# Reading a nanobody interface one side chain at a time

The target is a barrier-to-autointegration factor-like protein from Eumetazoa: MVKFQDSSSLLTDISEKGEDPSCIFLTLNHFSSDQHHQEMNSTSQKHENFVSEPMREKPVTELAGIGEVLGGKLKDKGFDYAYEVLAQFLKLKKDEEQFRKWLEDLVNANKKQSSDCYTCLKEWCIAHL

The starting binder is a 115-residue nanobody: QVQLQESGGGLVQAGGSLRLSCAVSGITVSDAHMYWYRQAPGKQRELVAIIFSGGLTFYADSAKGRFTISRDNTKNTVYLQMDNLKPEDTAVYYCNADISRSRYWGQGTQVTVSS

The two are predicted to dock like this:
Amino acid sequence: MVKFQDSSSLLTDISEKGEDPSCIFLTLNHFSSDQHHQEMNSTSQKHENFVSEPMREKPVTELAGIGEVLGGKLKDKGFDYAYEVLAQFLKLKKDEEQFRKWLEDLVNANKKQSSDCYTCLKEWCIAHL
Amino acid sequence: QVQLQESGGGLVQAGGSLRLSCAVSGITVSDAHMYWYRQAPGKQRELVAIIFSGGLTFYADSAKGRFTISRDNTKNTVYLQMDNLKPEDTAVYYCNADISRSRYWGQGTQVTVSS
């Protein structure tokens, strides 16, 4: 097994390596850095875009933390629009633990996805309710 | 031009009922998220109830079990039925519409509940 063939391990363990390091290390650091930066901006932009506008008929995939896979699962459970998820959030009295557990149980959201969605709805309510 | 006009407020004794109406022109009420807010003197405006465009409803804790939001699409009107009124329900009540990129407010109707 070649160390560089363990790319997933290398990406998670970039802190520790110094292995073949100059060529692959620089390449992986370059791509990793750009990809991570882009993902963070995309998530932050999605949150900012949602919070800055009225709810309207936005699809659930406009909620931060809810991509195409989770959005599809939400639709299968009868949640097509972001306002339908907002309604549930409000019924749970905006409680973080109850809302995140509900979302995780309903569609197998991970902890980051449920946290991002919770924060997105919380900030939206502060700005618009 | 969108216009919202509230009516049905007034003076009522505690335990009584009122039905507020919000007559809407310029948009169709079922295409909007419709809200009732209230504001008592010296207090911040607070949400009372929502009827979403799809028909789902929400009630603030202070209203749950006593107030009912509804709409009549043939009259293009939203209602707030308020039962078992308490002095703390005294406020100006506003309806509000959220449609497209805009929010529209009515001018409010006074509800006064005497003890």
């Amino acid at each position: 097994m070649v160390k560089f063939q363990d790319s997933s391990s290398l990406l998670t363990d970039i802190s520790e390596k110094g292995e073949d390091p100059s060529c692959i290390f620089l390449t992986l650091n370059h791509f990793s850095s750009d990809q991570h930066h882009q993902e963070m901006n995309s998530t932050s932009q999605k949150h900012e875009n949602f919070v800055s506008e009225p709810m309207r008929e936005k699809p659930v995939t406009e909620l931060a933390g809810i991509g195409e896979v989770l959005g599809g699962k939400l639709k299968d459970k009868g949640f097509d629009y972001a306002y339908e998820v907002l309604a549930q959030f409000l019924k749970l009295k905006k409680d973080e633990e109850q809302f995140r557990k509900w979302l995780e149980d309903l569609v197998n959201a991970n902890k980051k996805q449920s946290s991002d969605c919770y924060t997105c709805l919380k900030e939206w309510c502060i700005a618009h309710l | 031009q969108v216009q919202l006009q509230e009516s049905g407020g007034g003076l009522v004794q505690a335990g009584g009922s009122l039905r507020l109406s919000c007559a809407v022109s310029g948009i169709t009420v079922s295409d909007a998220h419709m809200y009732w807010y209230r504001q008592a003197p010296g207090k911040q405006r607070e949400l009372v109830a929502i009827i979403f465009s799809g028909g789902l409803t929400f009630y603030a804790d202070s209203a749950k079990g006593r107030f009912t939001i509804s709409r009549d699409n043939t009259k293009n009107t939203v209602y707030l039925q308020m039962d078992n009124l308490k002095p703390e329900d005294t406020a100006v009540y506003y309806c509000n519409a959220d449609i497209s990129r805009s929010r529209y407010w009515g001018q409010g109707t006074q509800v006064t509940v005497s003890s």

Residues are numbered sequentially along each chain, not by an antibody scheme. The site combines helical target residues (Y83, E84, L86, A87, L90, K91, W124, H128) with loop residues (E53 to E57, K93, L129). The binder's CDR2 lies against the helix bearing target Y83, while CDR1 and CDR3 reach the target's E53 to E57 loop.

All structures and effects here come from comparing predicted interfaces, and none is measured. Each candidate applies several swaps to the parent, the best design so far.

## CDR2 along the target helix

Problem: Do L56R, S100G and R103T make this binder a weaker predicted binder of the target?

Solution: Yes, much weaker. In the parent, binder L56 rests against target E84, S100 grazes target R56, and R103 hydrogen-bonds to the backbone of target H128. Arginine might seem a natural partner for E84, but the candidate has no reliable placement, so we cannot claim a salt bridge or blame one swap.

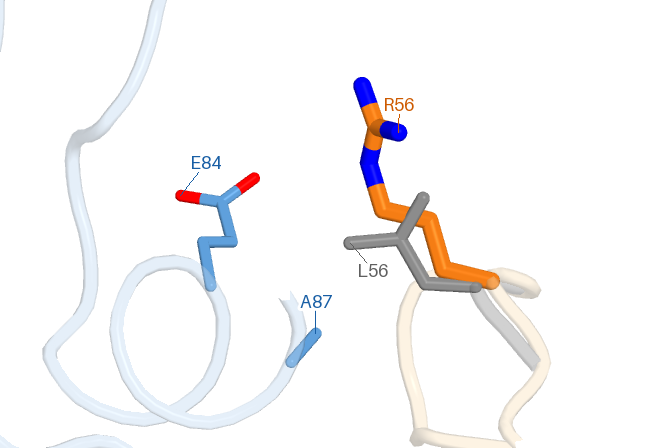
L56R is laid onto the parent's pose near target E84 and A87, with the old side chain gray, the new one orange and target residues blue. Dashes in these pictures mark polar contacts in a single prediction; the text counts only contacts that most of the models share.

Problem: Is predicted binding enhanced by the F52W, L56V, R103K variant?

Solution: No, diminished. Binder W52 keeps phenylalanine's contacts with target Y83, L86 and A87 and adds L90, while K103 retains the bond to target H128. However, the shorter V56 loses target E84, the pose shifts, and binder G54 loses its backbone hydrogen bond to target Y83. A larger ring can touch more without improving the whole fit.

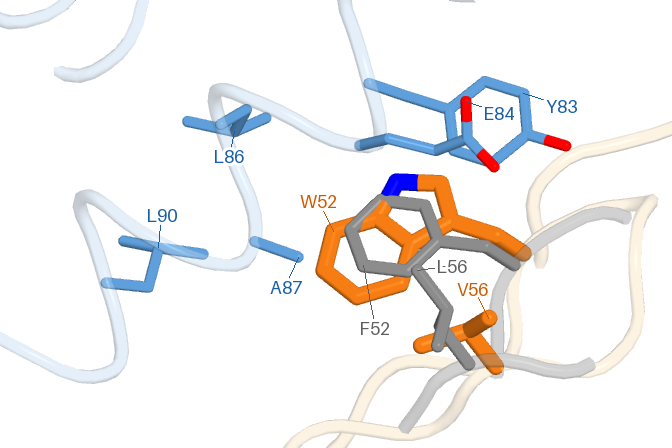
F52W and L56V are shown with target Y83, E84, L86, A87 and L90.

Problem: Do S53A and L56G raise, lower or preserve predicted binding?

Solution: They lower it sharply, leaving the pose uncertain. Alanine lacks the hydroxyl with which binder S53 can bond to target E57, and glycine has no side chain to lay against target E84. Either loss could matter.

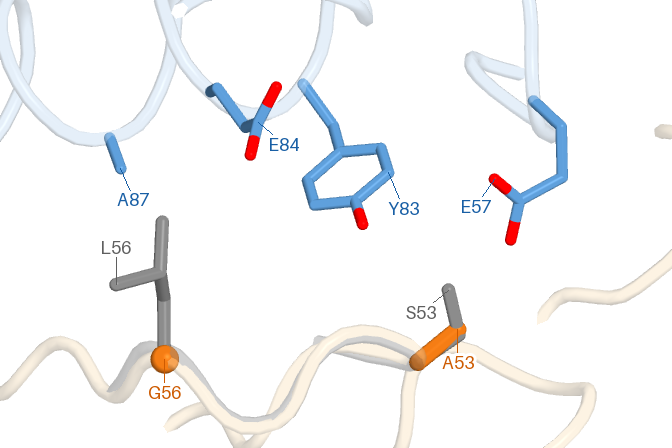
S53A and L56G are overlaid on the parent's pose beside target E57, Y83, E84 and A87.

Problem: Would F52M, L56R and T57A likely compromise the binder's modelled hold?

Solution: Yes, severely, and no dependable pose emerges. Binder T57 has no steady contact to lose, so suspicion falls on the others: flexible methionine replaces the ring against target Y83, L86 and A87, and a charge replaces the leucine by target E84.

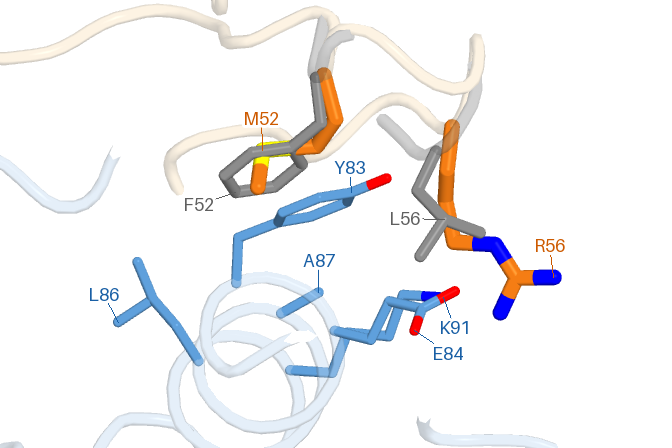
F52M and L56R are placed on the parent's pose near target Y83, E84, L86, A87 and K91.

Problem: Up, down or flat: predicted binding after L56F and S100D?

Solution: Far down. Phenylalanine keeps binder position 56 hydrophobic but changes its shape beside target E84, and aspartate brings a complementary charge to a position that grazes target R56. With the docking unresolved, contacts cannot explain the drop.

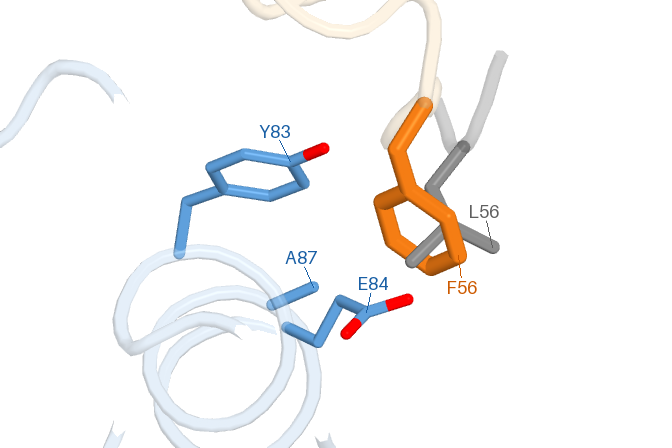
L56F appears with target Y83, E84 and A87.

## CDR3 and the target loop

Problem: Do G54N, D98E and S100G give better predicted affinity than the parent has?

Solution: Yes, better. Binder D98 only brushes target P54, M55 and R56. E98, one methylene longer, packs against P54 and hydrogen-bonds to the backbone of M55 and R56, suggesting that reach matters. Binder N54 trades glycine's backbone bond to target Y83 for packing on that ring and a hydrogen bond to target E84. G100 remains peripheral. Elsewhere, binder F58 gains target K91, while H33 stops packing against target R56.

The three swaps share the credit, and this candidate becomes the parent.

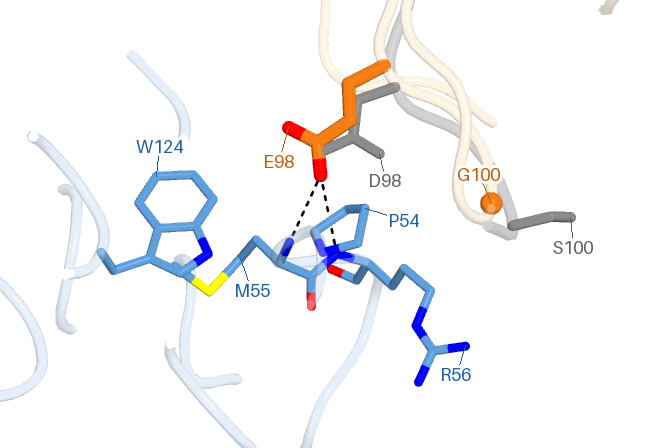
D98E and S100G are shown with target P54, M55, R56 and W124.

Problem: Do N54S and E98L make this a weaker predicted binder?

Solution: Yes, far weaker, with no trustworthy pose. Leucine's side chain cannot accept hydrogen bonds from the target backbone at M55 and R56, and serine may be too short to reach target E84 as asparagine does.

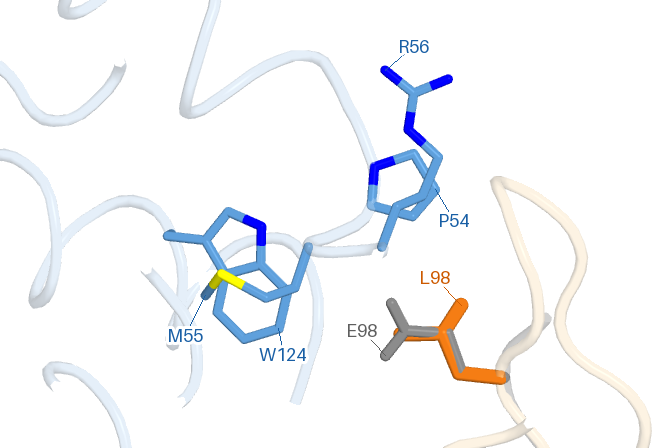
E98L is superimposed on the parent's pose by target P54, M55, R56 and W124.

Problem: Is predicted binding enhanced by the T57I, E98R variant?

Solution: No, greatly diminished, and the placement is unclear. Binder T57 merely skims target K91, so E98R is the likelier cause. Backbone NH groups need an acceptor, whereas arginine offers donors and brings positive charge toward target R56.

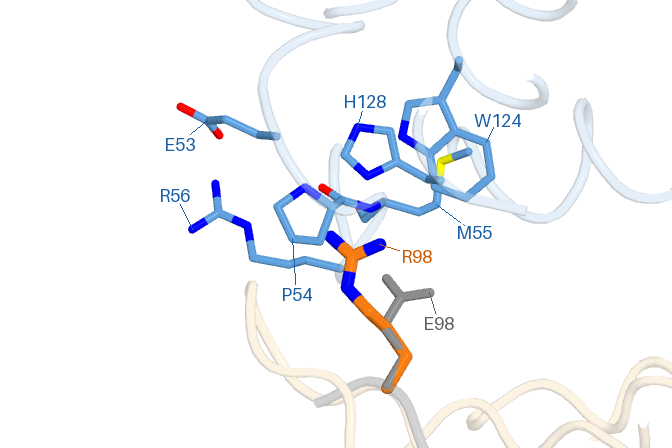
E98R is laid onto the parent's pose among target E53, P54, M55, R56, W124 and H128.

Problem: Do L56T and E98F raise, lower or preserve predicted binding?

Solution: They lower it steeply, and the binder finds no convincing position. Threonine shortens the side chain lying against target E84 and A87. Phenylalanine could in principle cover target P54, but cannot replace glutamate's bonds to the neighboring backbone.

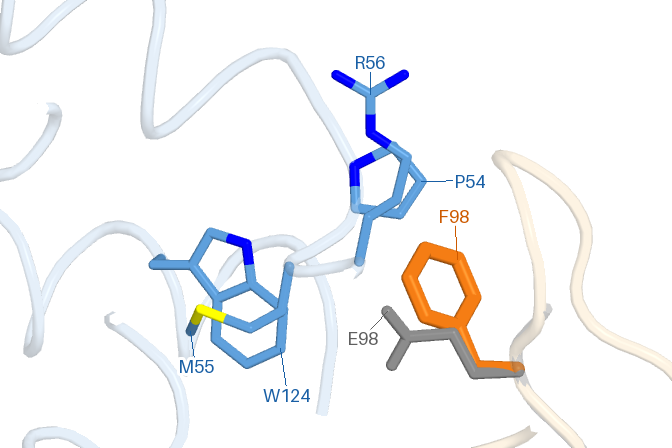
E98F is overlaid on the parent's pose near target P54, M55, R56 and W124.

## The polar rim

Problem: Would H33V, S53Q and R103L likely compromise the modelled hold?

Solution: Yes, badly. In the parent, binder H33 bonds to the backbone of target R56 and leans on target Y83, while R103 bonds to the backbone of target H128. Neither hydrophobic replacement can make side-chain hydrogen bonds. Glutamine also adds bulk where S53 lightly touches target E57 and Y83. The pose is too uncertain to separate these effects.

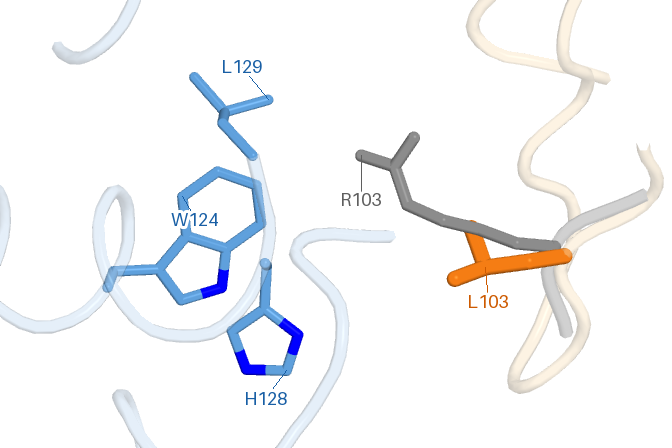
R103L is placed on the parent's pose beside target W124, H128 and L129.

Problem: Up, down or flat: predicted binding after S53Y and G100N?

Solution: Well down. Binder Y53 packs against target R56, E57 and Y83, much more than serine does, while N100 stays as marginal as glycine. But the pose moves and binder N54 loses its bond to target E84. Binder R103 gains packing on target H128 and R101 leaves the like charge of target R56, evidently without compensating. The ring may be pushing CDR2 out of place.

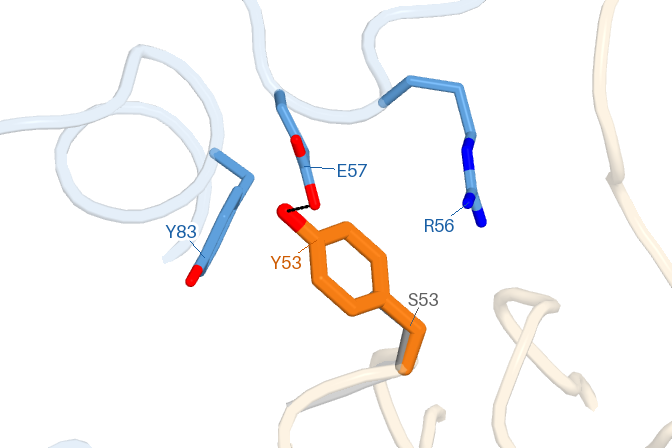
S53Y is shown with target R56, E57 and Y83, with the old binder laid onto the new pose.

Problem: Do F52L, N54M and E98P give better predicted affinity than the parent has?

Solution: No, far poorer, without a settled pose. The swaps remove the ring against target Y83, L86 and A87, the amide that bonds to target E84, and the carboxylate facing the target loop. Proline also constrains the CDR3 backbone. Any of these could contribute.

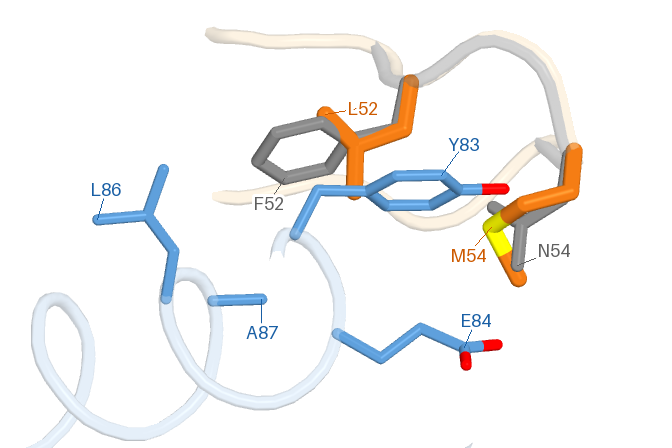
F52L and N54M are superimposed on the parent's pose by target Y83, E84, L86 and A87.

Problem: Do S53N and R101H make this a weaker predicted binder?

Solution: Yes, weaker. Binder N53 gains hydrogen bonds to target E57 and Y83, and H101 bonds to target R56, relieving a close approach of positive charges. Yet R101's salt bridge to target E53 disappears, and binder F52 loses target A87. Those losses seem to outweigh the new bonds.

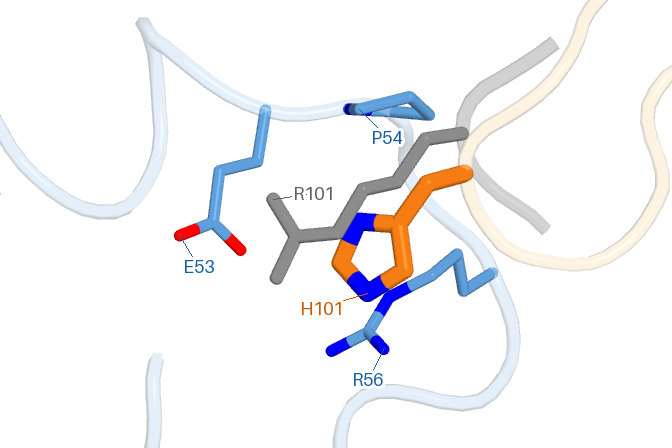
R101H appears with target E53, P54 and R56.

## The hydrophobic face of CDR2

Problem: Is predicted binding enhanced by the F52Y, N54L, F58I variant?

Solution: No, strongly diminished, and the docking is doubtful. Tyrosine adds a hydroxyl where binder F52 meets the largely nonpolar target Y83, L86 and A87. Leucine gives up N54's bond to target E84, and isoleucine replaces the ring on target L90 and K91. We cannot tell their effects apart here.

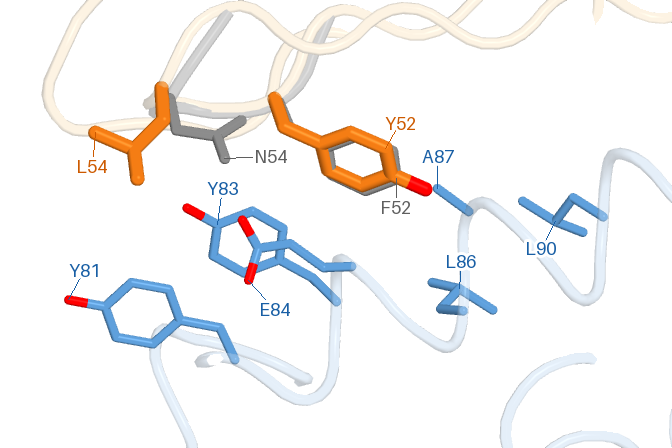
F52Y and N54L are laid onto the parent's pose near target Y81, Y83, E84, L86, A87 and L90.

Problem: Do D31T and F58I raise, lower or preserve predicted binding?

Solution: They raise it. Binder I58 keeps the contacts with target L90 and K91 and adds A87, so a branched aliphatic chain may fit this helix better than a flat ring. Binder D31 only grazes target E57, and T31 makes no steady contact, though removing an acid near an acid could help.

Both swaps carry forward into the new parent, in which binder S53 also hydrogen-bonds to target E57 and Y83. The previous candidate's drop now looks more attributable to F52Y or N54L.

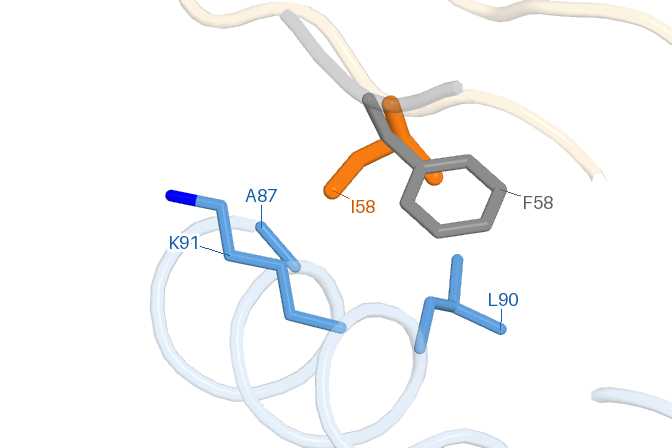
F58I is shown with target A87, L90 and K91.

Problem: Would F52M, S53R and E98D likely compromise the modelled hold?

Solution: Yes, heavily, with no reliable pose. Methionine again replaces the ring on the target helix. Arginine could pair with target E57, but is far larger than the serine bonded there, and aspartate shortens the reach toward target P54, M55 and R56.

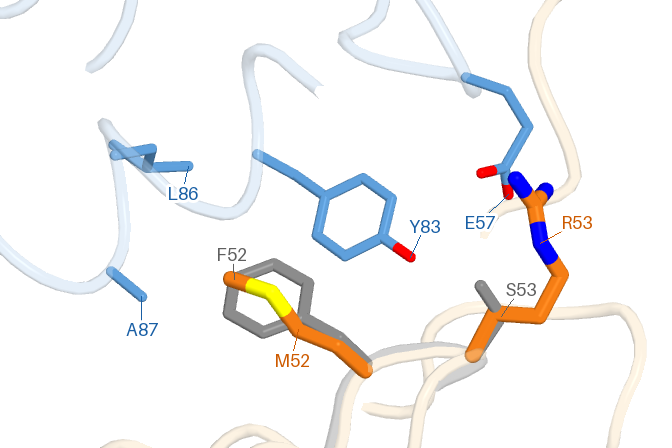
F52M and S53R are overlaid on the parent's pose beside target E57, Y83, L86 and A87.

Problem: Up, down or flat: predicted binding after T57I, I58F and E98D?

Solution: Down by a wide margin. Binder F58 touches only target L90, giving up A87 and K91. D98 still bonds to the backbone of target M55 and R56 but no longer packs on P54, so those bonds alone may not explain glutamate's value. Binder position 57 has no steady contact before or after. The pose also shifts, and binder D61 loses target K93.

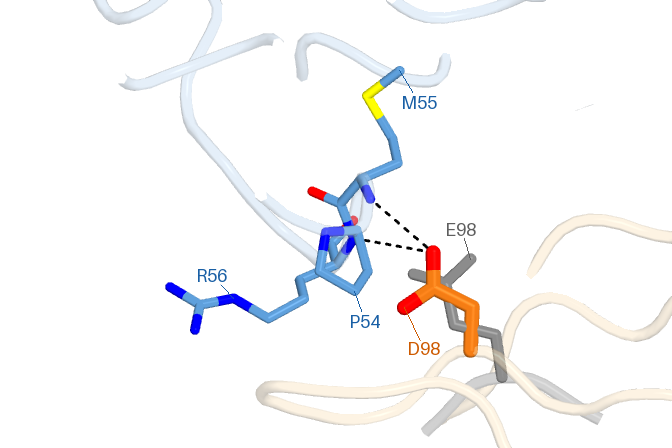
E98D appears with target P54, M55 and R56.

Problem: Do S53W, T57D and I58V give better predicted affinity than the parent has?

Solution: No, much poorer. Binder V58 retains target A87, L90 and K91, and D57 just brushes K91. W53 packs on target E57, Y81 and Y83 and keeps a hydrogen bond to Y83, but loses serine's bond to E57. As with tyrosine, the pose moves, which suggests that a large ring fits poorly here.

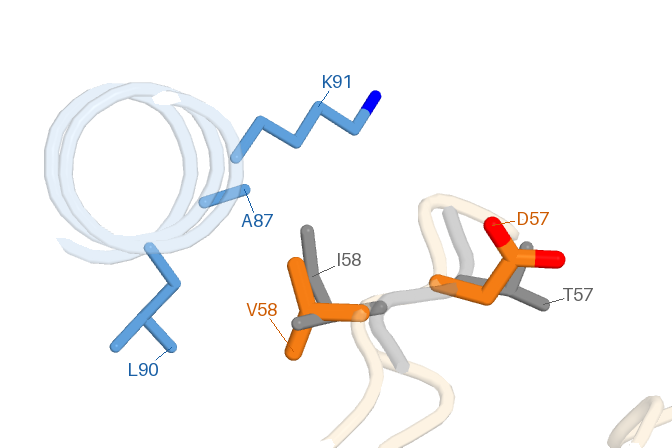
I58V and T57D are shown with target A87, L90 and K91.

## What this target wants

The best design carries D31T, G54N, F58I, D98E and S100G. Its interface is confidently modelled, and its predicted binding is far better than the start's: QVQLQESGGGLVQAGGSLRLSCAVSGITVSTAHMYWYRQAPGKQRELVAIIFSNGLTIYADSAKGRFTISRDNTKNTVYLQMDNLKPEDTAVYYCNAEIGRSRYWGQGTQVTVSS

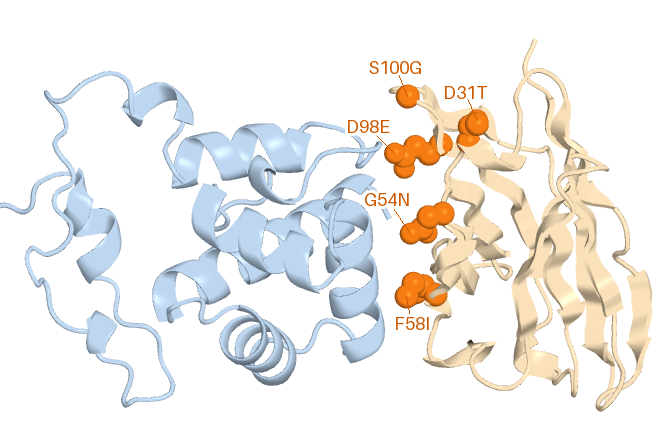
The final complex shows the target in pale blue and the binder in pale orange, with side chains that differ from the start as orange spheres.

No swap is tested alone, so these preferences are inferences. Along the target helix, the predictions favor fitted hydrophobic side chains: binder F52 on target Y83, L86 and A87, L56 on A87, and I58 on A87, L90 and K91. Beside them, they favor a small polar binder S53 bonding to target E57 and Y83, and an amide at binder 54 reaching target E84.

At the target loop, they favor glutamate at binder 98, which both packs on target P54 and bonds to the backbone of M55 and R56. They also support keeping binder R101 for target E53, and binder H33 for target R56 and Y83. Binder Y35 on target L129 and D61 by target K93 complete the interface but go untested.

The predictions disfavor bulk at binder 53, replacing F52 or L56, and shortening E98 or removing its charge. Above all, they discourage chasing extra contacts that displace those already holding the pose.